Designing a nanobody against a bacterial thioredoxin

The target is thioredoxin, a small redox protein, from Marinobacterium rhizophilum.

Target sequence: MSDQVNSVSDANFAQEVLASELPVVVDFWAPWCKPCEDVAPVVASLAQTYAGKVRFVKLNVDENPQITGEMGIRGLPTLMLLRDGEVVNTKVGALPAAQMTAWLDGRLAAG

Starting nanobody: QVQLQESGGGLVQPGGSLRLSCAASGTIVRIKVMGWYRQAPGKERELVASISRGGIIAYAESVEGRFTISRDNVKNTLYLQMNSLKPEDTAMYYCRDIDTDSWGQGTQVTVSS

Folding the sequences together gives this model.
Amino acid sequence: MSDQVNSVSDANFAQEVLASELPVVVDFWAPWCKPCEDVAPVVASLAQTYAGKVRFVKLNVDENPQITGEMGIRGLPTLMLLRDGEVVNTKVGALPAAQMTAWLDGRLAAG
Amino acid sequence: QVQLQESGGGLVQPGGSLRLSCAASGTIVRIKVMGWYRQAPGKERELVASISRGGIIAYAESVEGRFTISRDNVKNTLYLQMNSLKPEDTAMYYCRDIDTDSWGQGTQVTVSS
């Protein structure tokens, strides 16, 4: 069983995401979201590539309405990069691995 | 080492209001995330609300619309405005610096007629 991309919830988002020492990418998804199925393996691969540099987690929007609403999620999949308890950037829609890598590298370098 | 001191708990009737405060002191650099937790007798401690330094807020479903969390980053003080209180809100309420996993001693809130 792989634990590379752990689930987070309304109850532990503050601890697992906002208080994290590393930047965190949150994969907002739902079971009914077909493009989310395409993103999941890409996110799992990126979690290995960025091990030690970026944490990757996922959040089921049907089960976690508080964080979903607070973060303003309007479409799925949505990837959100957070650092130091603040939203750095948001990417809506399924993207190939190369585009996600470019997105992460650009935002991590921008500080 | 952050020290946390809660205040503002008490006995209130159903439908009433209370305002909890939590003063943070000691060696304080930058508290990224603070939260209120509660523990009723015989139950596990649960998150009530959290707030980041930049204002990202989450509430437990059971308190949304009734409780308001806020923080003063200059005074390093965390607040919880509790409106429309119900007997189910009876618990010991704890302030937490989530960054360091530091807890206050708690303040009792009792909602009873």
């Amino acid at each position: 069983m792989s634990d590379q991309v752990n689930s987070v919830s309304d109850a532990n988002f503050a601890q697992e995401v906002l208080a994290s020492e590393l930047p965190v990418v949150v994969d907002f998804w739902a079971p009914w979201c077909k493009p989310c199925e395409d993103v999941a393996p890409v996110v799992a691969s990126l979690a290995q590539t960025y091990a030690g540099k970026v944490r990757f987690v996922k959040l089921n929007v049907d089960e976690n309405p508080q964080i979903t609403g607070e973060m303003g999620i309007r479409g799925l999949p949505t990837l959100m990069l957070l650092r130091d308890g603040e939203v750095v950037n948001t990417k809506v829609g399924a993207l190939p691995a190369a585009q996600m890598t470019a997105w992460l590298d650009g935002r991590l370098a921008a500080g | 080492q952050v020290q946390l001191q809660e205040s503002g708990g008490g006995l209130v009737q159903p439908g009433g209001s209370l305002r909890l405060s939590c003063a943070a002191s000691g060696t304080i650099v930058r508290i990224k995330v603070m939260g209120w937790y509660r523990q009723a007798p015989g139950k596990e401690r649960e998150l009530v609300a959290s707030i980041s330094r930049g204002g990202i807020i989450a509430y437990a479903e059971s308190v949304e619309g009734r409780f308001t969390i806020s923080r003063d980053n200059v005074k390093n003080t965390l607040y919880l405005q509790m409106n429309s209180l119900k007997p189910e809100d009876t618990a010991m309420y704890y302030c937490r610096d989530i960054d360091t996993d530091s807890w206050g001693q708690g303040t009792q809130v009792t909602v009873s007629s």

The site includes a helical patch (Ala14, Gln15, Leu18, Ala19), a second one (Gln66, Ile67, Glu70, Met71) and a loop leading into a strand (Asp84, Gly85, Glu86). Residues are numbered sequentially along each chain, without an antibody scheme. Every structure and binding outcome here comes from a model, and none is measured. Each round mutates the parent, the best nanobody so far.

1. Is the Ile56Val variant predicted to be the better binder? No, it is comparable, and the parent stays. In CDR2, Ile56 packs against the target's Leu18 and Met71. Valine is shorter but still hydrophobic, which may suffice, although the variant has no reliable pose to confirm this.

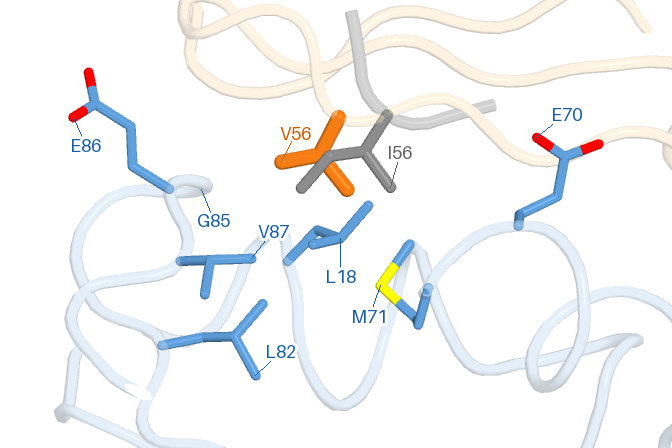
Ile56Val near target Leu18, Glu70 and Met71, with the old side chain gray, the new one orange and target residues blue. Only one of the repeated predictions is pictured each time, with dashes for its possible hydrogen bonds; a bond that most other predictions lack is treated as absent in the text.

2. Are Gly54Lys, Gly55Ile and Ala58Asp together a predicted upgrade? No, they are a downgrade, with no dependable pose. Of these CDR2 residues, Gly54 makes no steady contact, Gly55 grazes target Glu70 and Ala58 rests on target Ile67. Charge beside that isoleucine could be costly, as could stiffening the loop, but the causes cannot be separated.

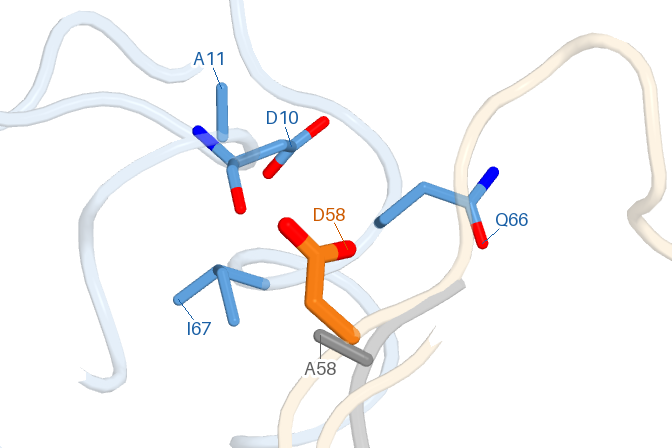
Ala58Asp laid onto the parent's pose, near target Asp10, Ala11, Gln66 and Ile67.

3. Would you call Ile56Ser better, worse or tied? The prediction is worse, and the pose is uncertain. Since valine is tolerated, the likely problem is that small, polar serine cannot cover the target's greasy Leu18 and Met71.

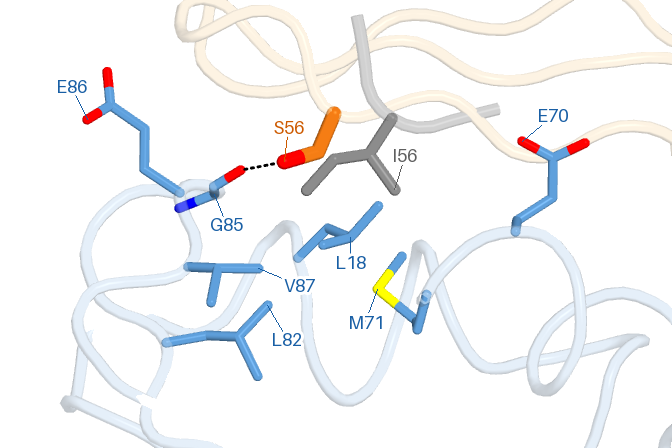
Ile56Ser near target Leu18, Glu70 and Met71.

4. How would a binder carrying Tyr59Asn fare? It is predicted to do better and becomes the parent. Either residue at this CDR2 position only brushes target Gln66, and the binder's Glu64 loses its hydrogen bond to that glutamine. The contacts do not explain the gain.

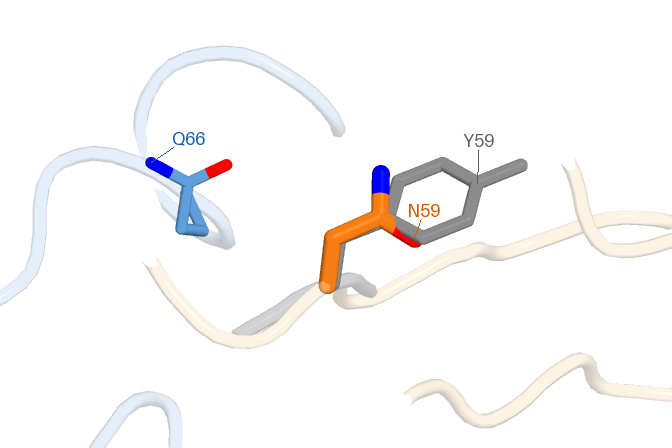
Tyr59Asn beside target Gln66.

5. What happens to binding with Val33Tyr? It is predicted to stay level, so the parent remains. In CDR1, Val33 packs on target Ala14, Leu18 and Ala19. The tyrosine appears in a different pose, lying against target Trp32 and Asp62 and hydrogen-bonding to the latter. A tie can hide a change of site.

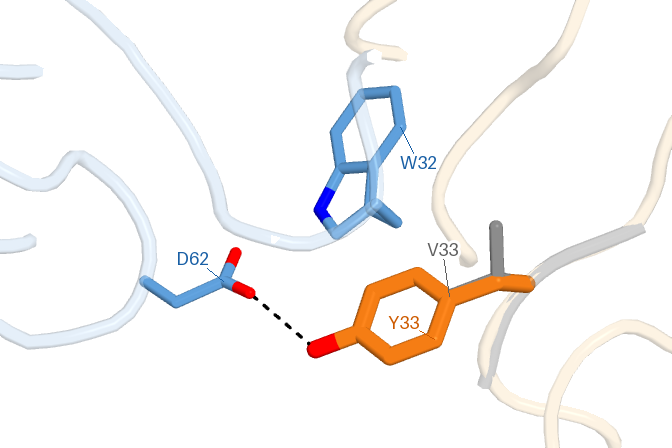
Val33Tyr with target Trp32 and Asp62, the old binder laid onto the new pose.

6. Does Gly55Leu reduce predicted affinity? Yes, and no convincing pose emerges. Gly55 hardly reaches target Glu70, so there is little contact to lose. The loop may need a backbone shape that glycine adopts more easily.

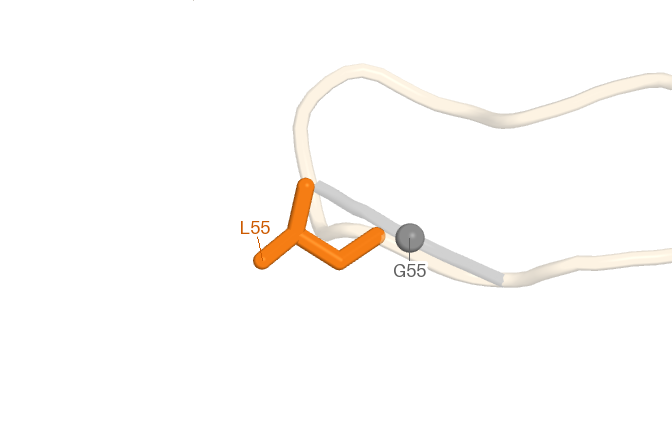
Gly55Leu, with no target residue close enough to draw.

7. Is Ser50Tyr predicted to bind better? Yes, and it is carried forward. In CDR2, Ser50 only skims target Ala14, whereas the ring packs on Ala14 and Leu18, plausibly covering more hydrophobic surface. The binder's Ser52 also settles against target Gly85, and Gly54 gains a backbone-to-backbone hydrogen bond with it.

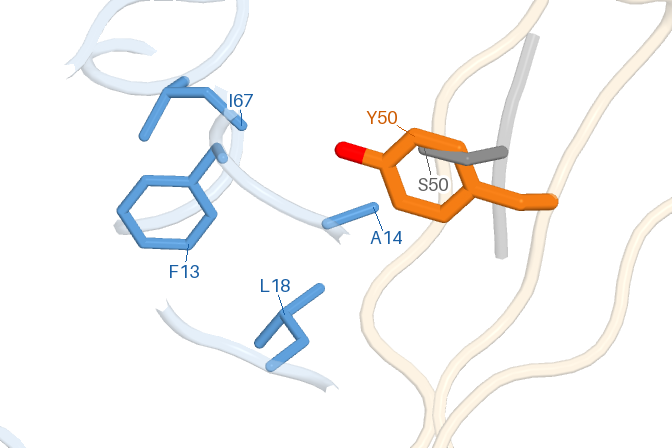
Ser50Tyr near target Phe13, Ala14, Leu18 and Ile67.

8. Do Tyr50Leu, Ile98Leu and Asp99His make a predicted upgrade? No, they are a steep downgrade, without a trustworthy pose. The ring that covers target Ala14 and Leu18 is gone. In CDR3, the parent's Ile98 lightly touches target Gln15 and Ala19, and Asp99 grazes Ala19. This round alone cannot assign blame.

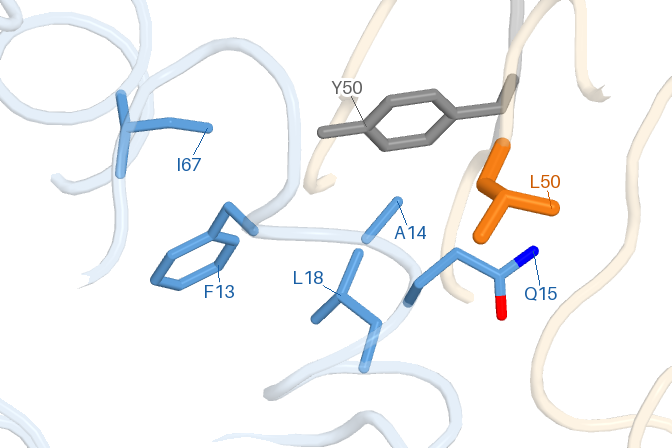
Tyr50Leu near target Phe13, Ala14, Gln15, Leu18 and Ile67.

9. Is Ser52Val better, worse or a tie? It is predicted far worse, with its pose unresolved. Ser52 nestles against target Leu18 and Gly85 and hydrogen-bonds to the Gly85 backbone. Valine lacks the hydroxyl and adds bulk, probably spoiling both bond and fit.

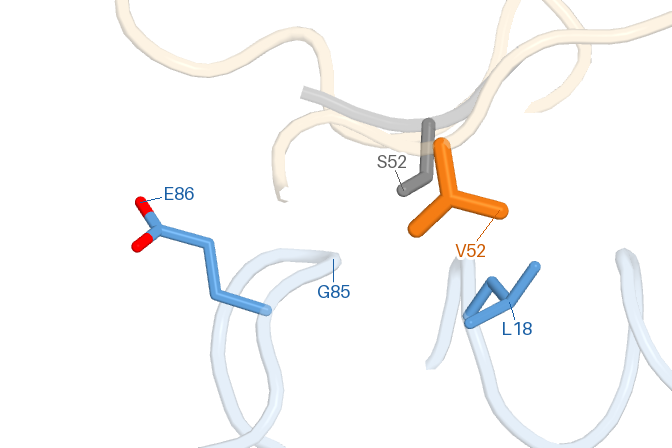
Ser52Val laid onto the parent's pose, near target Leu18, Gly85 and Glu86.

10. How would the binder fare with Arg53Pro? It is expected to do far worse, and cannot be placed reliably. In this parent's CDR2, Arg53 hydrogen-bonds to the backbone of target Asp84 and packs against Glu86, forming a salt bridge. Proline can supply neither polar link, which may explain the loss here.

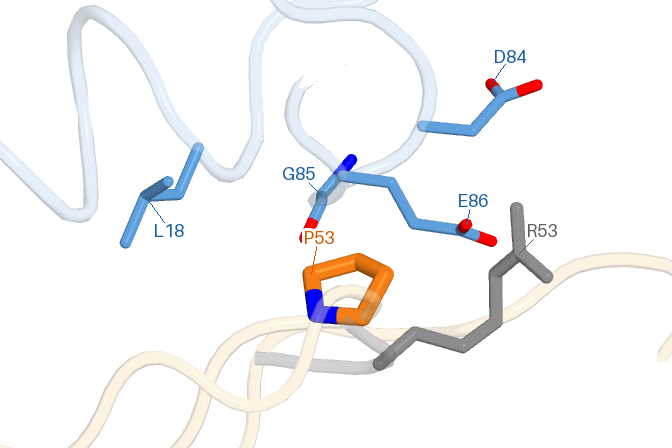
Arg53Pro laid onto the parent's pose, near target Asp84, Gly85 and Glu86.

11. What does Ala58Val do to binding? Predicted binding improves, giving a new parent. Ala58 has no steady contact at this stage, while valine just reaches target Gln66, Ile67 and Glu70. A slightly larger hydrophobic group may fill space against that helix.

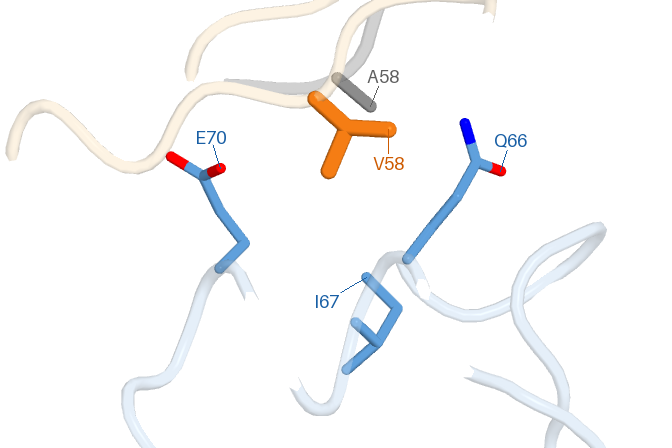
Ala58Val near target Gln66, Ile67 and Glu70.

12. Does Asp99Asn lower predicted affinity? Yes, so the parent stays. Both side chains only graze target Ala19, and the binder's Lys32 even gains a hydrogen bond to the backbone of target Ser20. These contacts leave the decline unexplained.

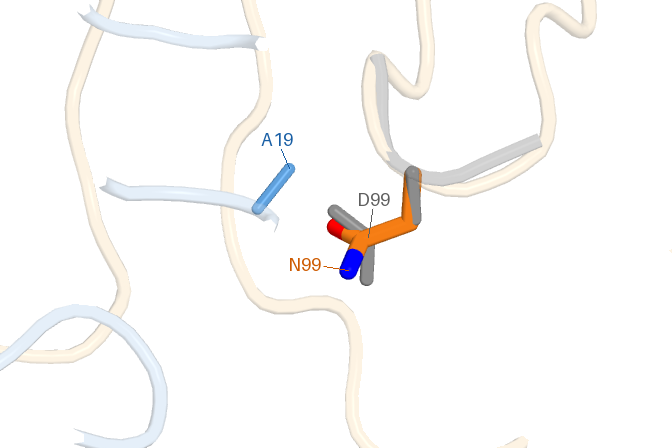
Asp99Asn beside target Ala19.

13. Is Tyr50Leu by itself predicted to be the better binder? No, it is far worse and yields no credible pose. Tyr50 packs on target Ala14 and Leu18, yet hydrophobic leucine cannot substitute. Its branched shape or lack of a hydroxyl may be at fault, and it could account for round 8.

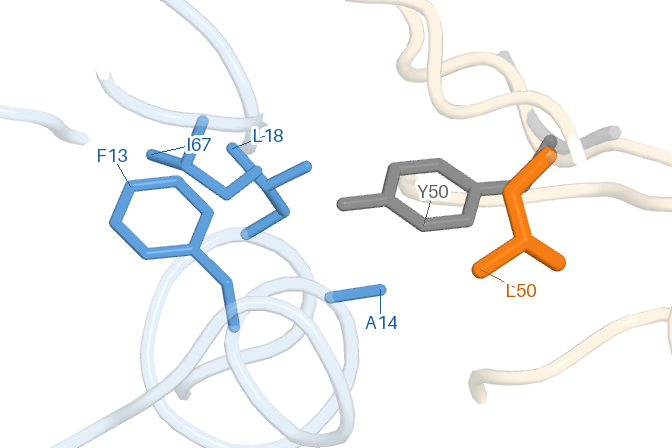
Tyr50Leu near target Phe13, Ala14, Leu18 and Ile67.

14. Are Arg30Tyr, Ser52Arg and Ile56Tyr a predicted upgrade? No, they are a large downgrade, with no firm pose. In the parent, Arg30 of CDR1 forms a salt bridge with target Asp84, Ser52 bonds to target Gly85, and Ile56 packs on target Leu18, Glu70 and Met71. Crowding at 52 and 56 is plausible, but no mutation is isolated.

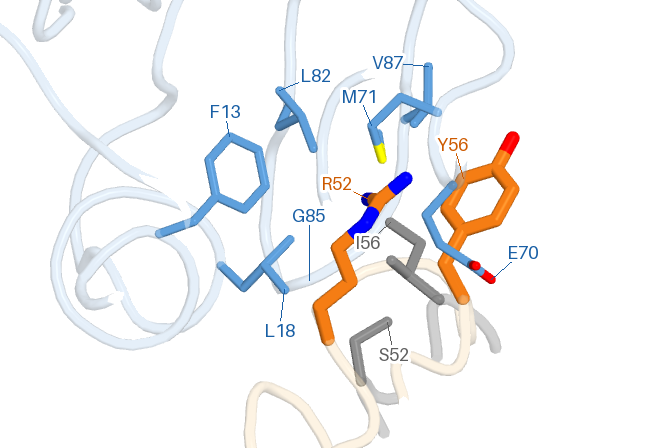
Ile56Tyr and Ser52Arg laid onto the parent's pose, near target Leu18, Glu70, Met71 and Gly85.

15. Taken together, are Tyr50Ser, Arg53Pro and Asp99Asn better, worse or tied? They are predicted better, and all three are kept. Ser50 gives up the ring's packing and just brushes target Ala14, while Asn99 now packs on target Ala19. Arg53 only skims target Asp84 and Gly85 in this parent, as does proline, so there may be less to lose than in round 10.

Elsewhere, Val58 packs on target Ile67, framework Glu61 meets target Gln66, and Arg96 hydrogen-bonds to target Gln15, while Lys32 leaves target Ala19 and Asp84. Two of these mutations hurt alone and the third undoes a gain, so their effects seem to depend on context.

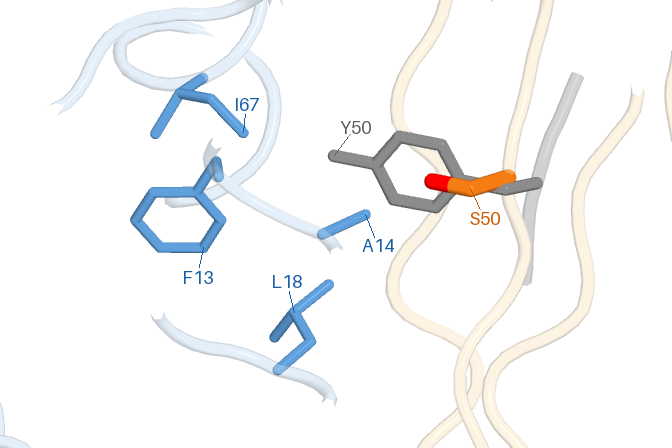
Tyr50Ser near target Phe13, Ala14, Leu18 and Ile67.

16. How would a binder with Arg30Ser fare? It is predicted on par with the parent, which stays. Arg30 no longer holds its salt bridge in this parent, and serine makes no steady contact either, so little seems to be at stake.

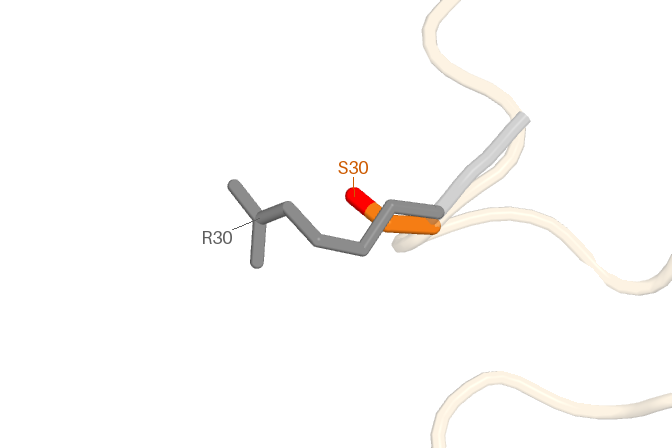
Arg30Ser, with no target residue close enough to draw.

17. What happens to binding with Ile31Leu? Predicted binding deteriorates sharply. Neither residue at this CDR1 position steadily touches the target. Yet Ser52 loses its packing on target Gly85, Gly54 its backbone bond there, and Ile56 its contact with target Glu70. Ile31 may help hold CDR2 in place.

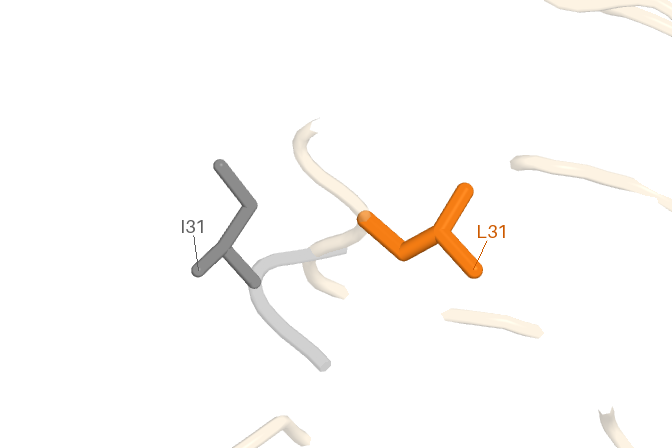
Ile31Leu, with no target residue close enough to draw.

18. Does Ser50Asp reduce predicted affinity? Yes, greatly. Aspartate packs on target Ala14, which serine only brushes, and the binder's Leu47 and Val58 gain target Ala11 and Asp10, respectively. However, Gly54 loses target Gly85, Ile56 loses Glu70 and Asn99 loses Ala19. A charge against this nonpolar patch probably shifts the binder.

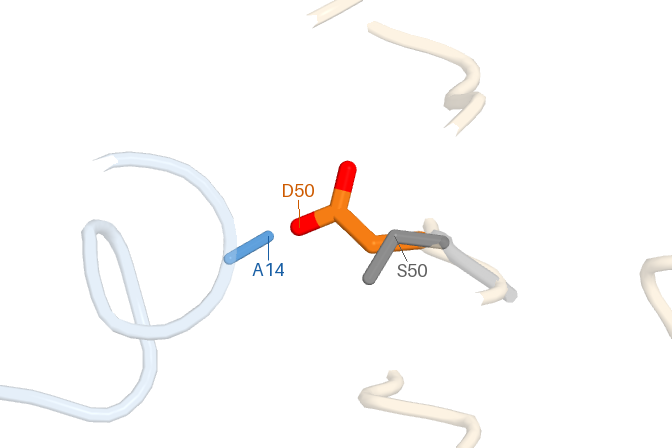
Ser50Asp beside target Ala14.

The best design comes from round 15 and carries Arg53Pro, Ala58Val, Tyr59Asn and Asp99Asn. It is predicted to bind far better than the start, with a confidently modelled interface.

Final nanobody: QVQLQESGGGLVQPGGSLRLSCAASGTIVRIKVMGWYRQAPGKERELVASISPGGIIVNAESVEGRFTISRDNVKNTLYLQMNSLKPEDTAMYYCRDINTDSWGQGTQVTVSS

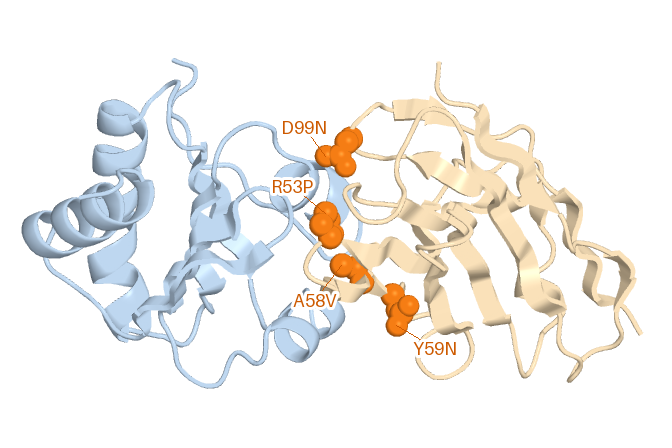
The final complex, with the target pale blue, the binder pale orange and side chains that differ from the start as orange spheres.

The predictions favor hydrophobic side chains of moderate size against this target: Val33 on its Leu18 and Ala19, Ile56 (or valine) by its Leu18 and Met71, Val58 on its Ile67, and Ile98 across its Ala14, Gln15 and Ala19. Polar links complete the fit. Binder Ser52 and Gly54 bond to the target's Gly85 backbone, the Ile57 backbone to Glu70, and Arg96 to Gln15.

They also favor keeping Ile31 and Gly55, asparagine at 59, and a neutral, hydroxyl-bearing serine or tyrosine at 50, depending on context. Pro53 and Asn99 are favored only in combination, alongside Ser50. The modelled results argue against leucine or aspartate at 50, valine at 52 and serine at 56.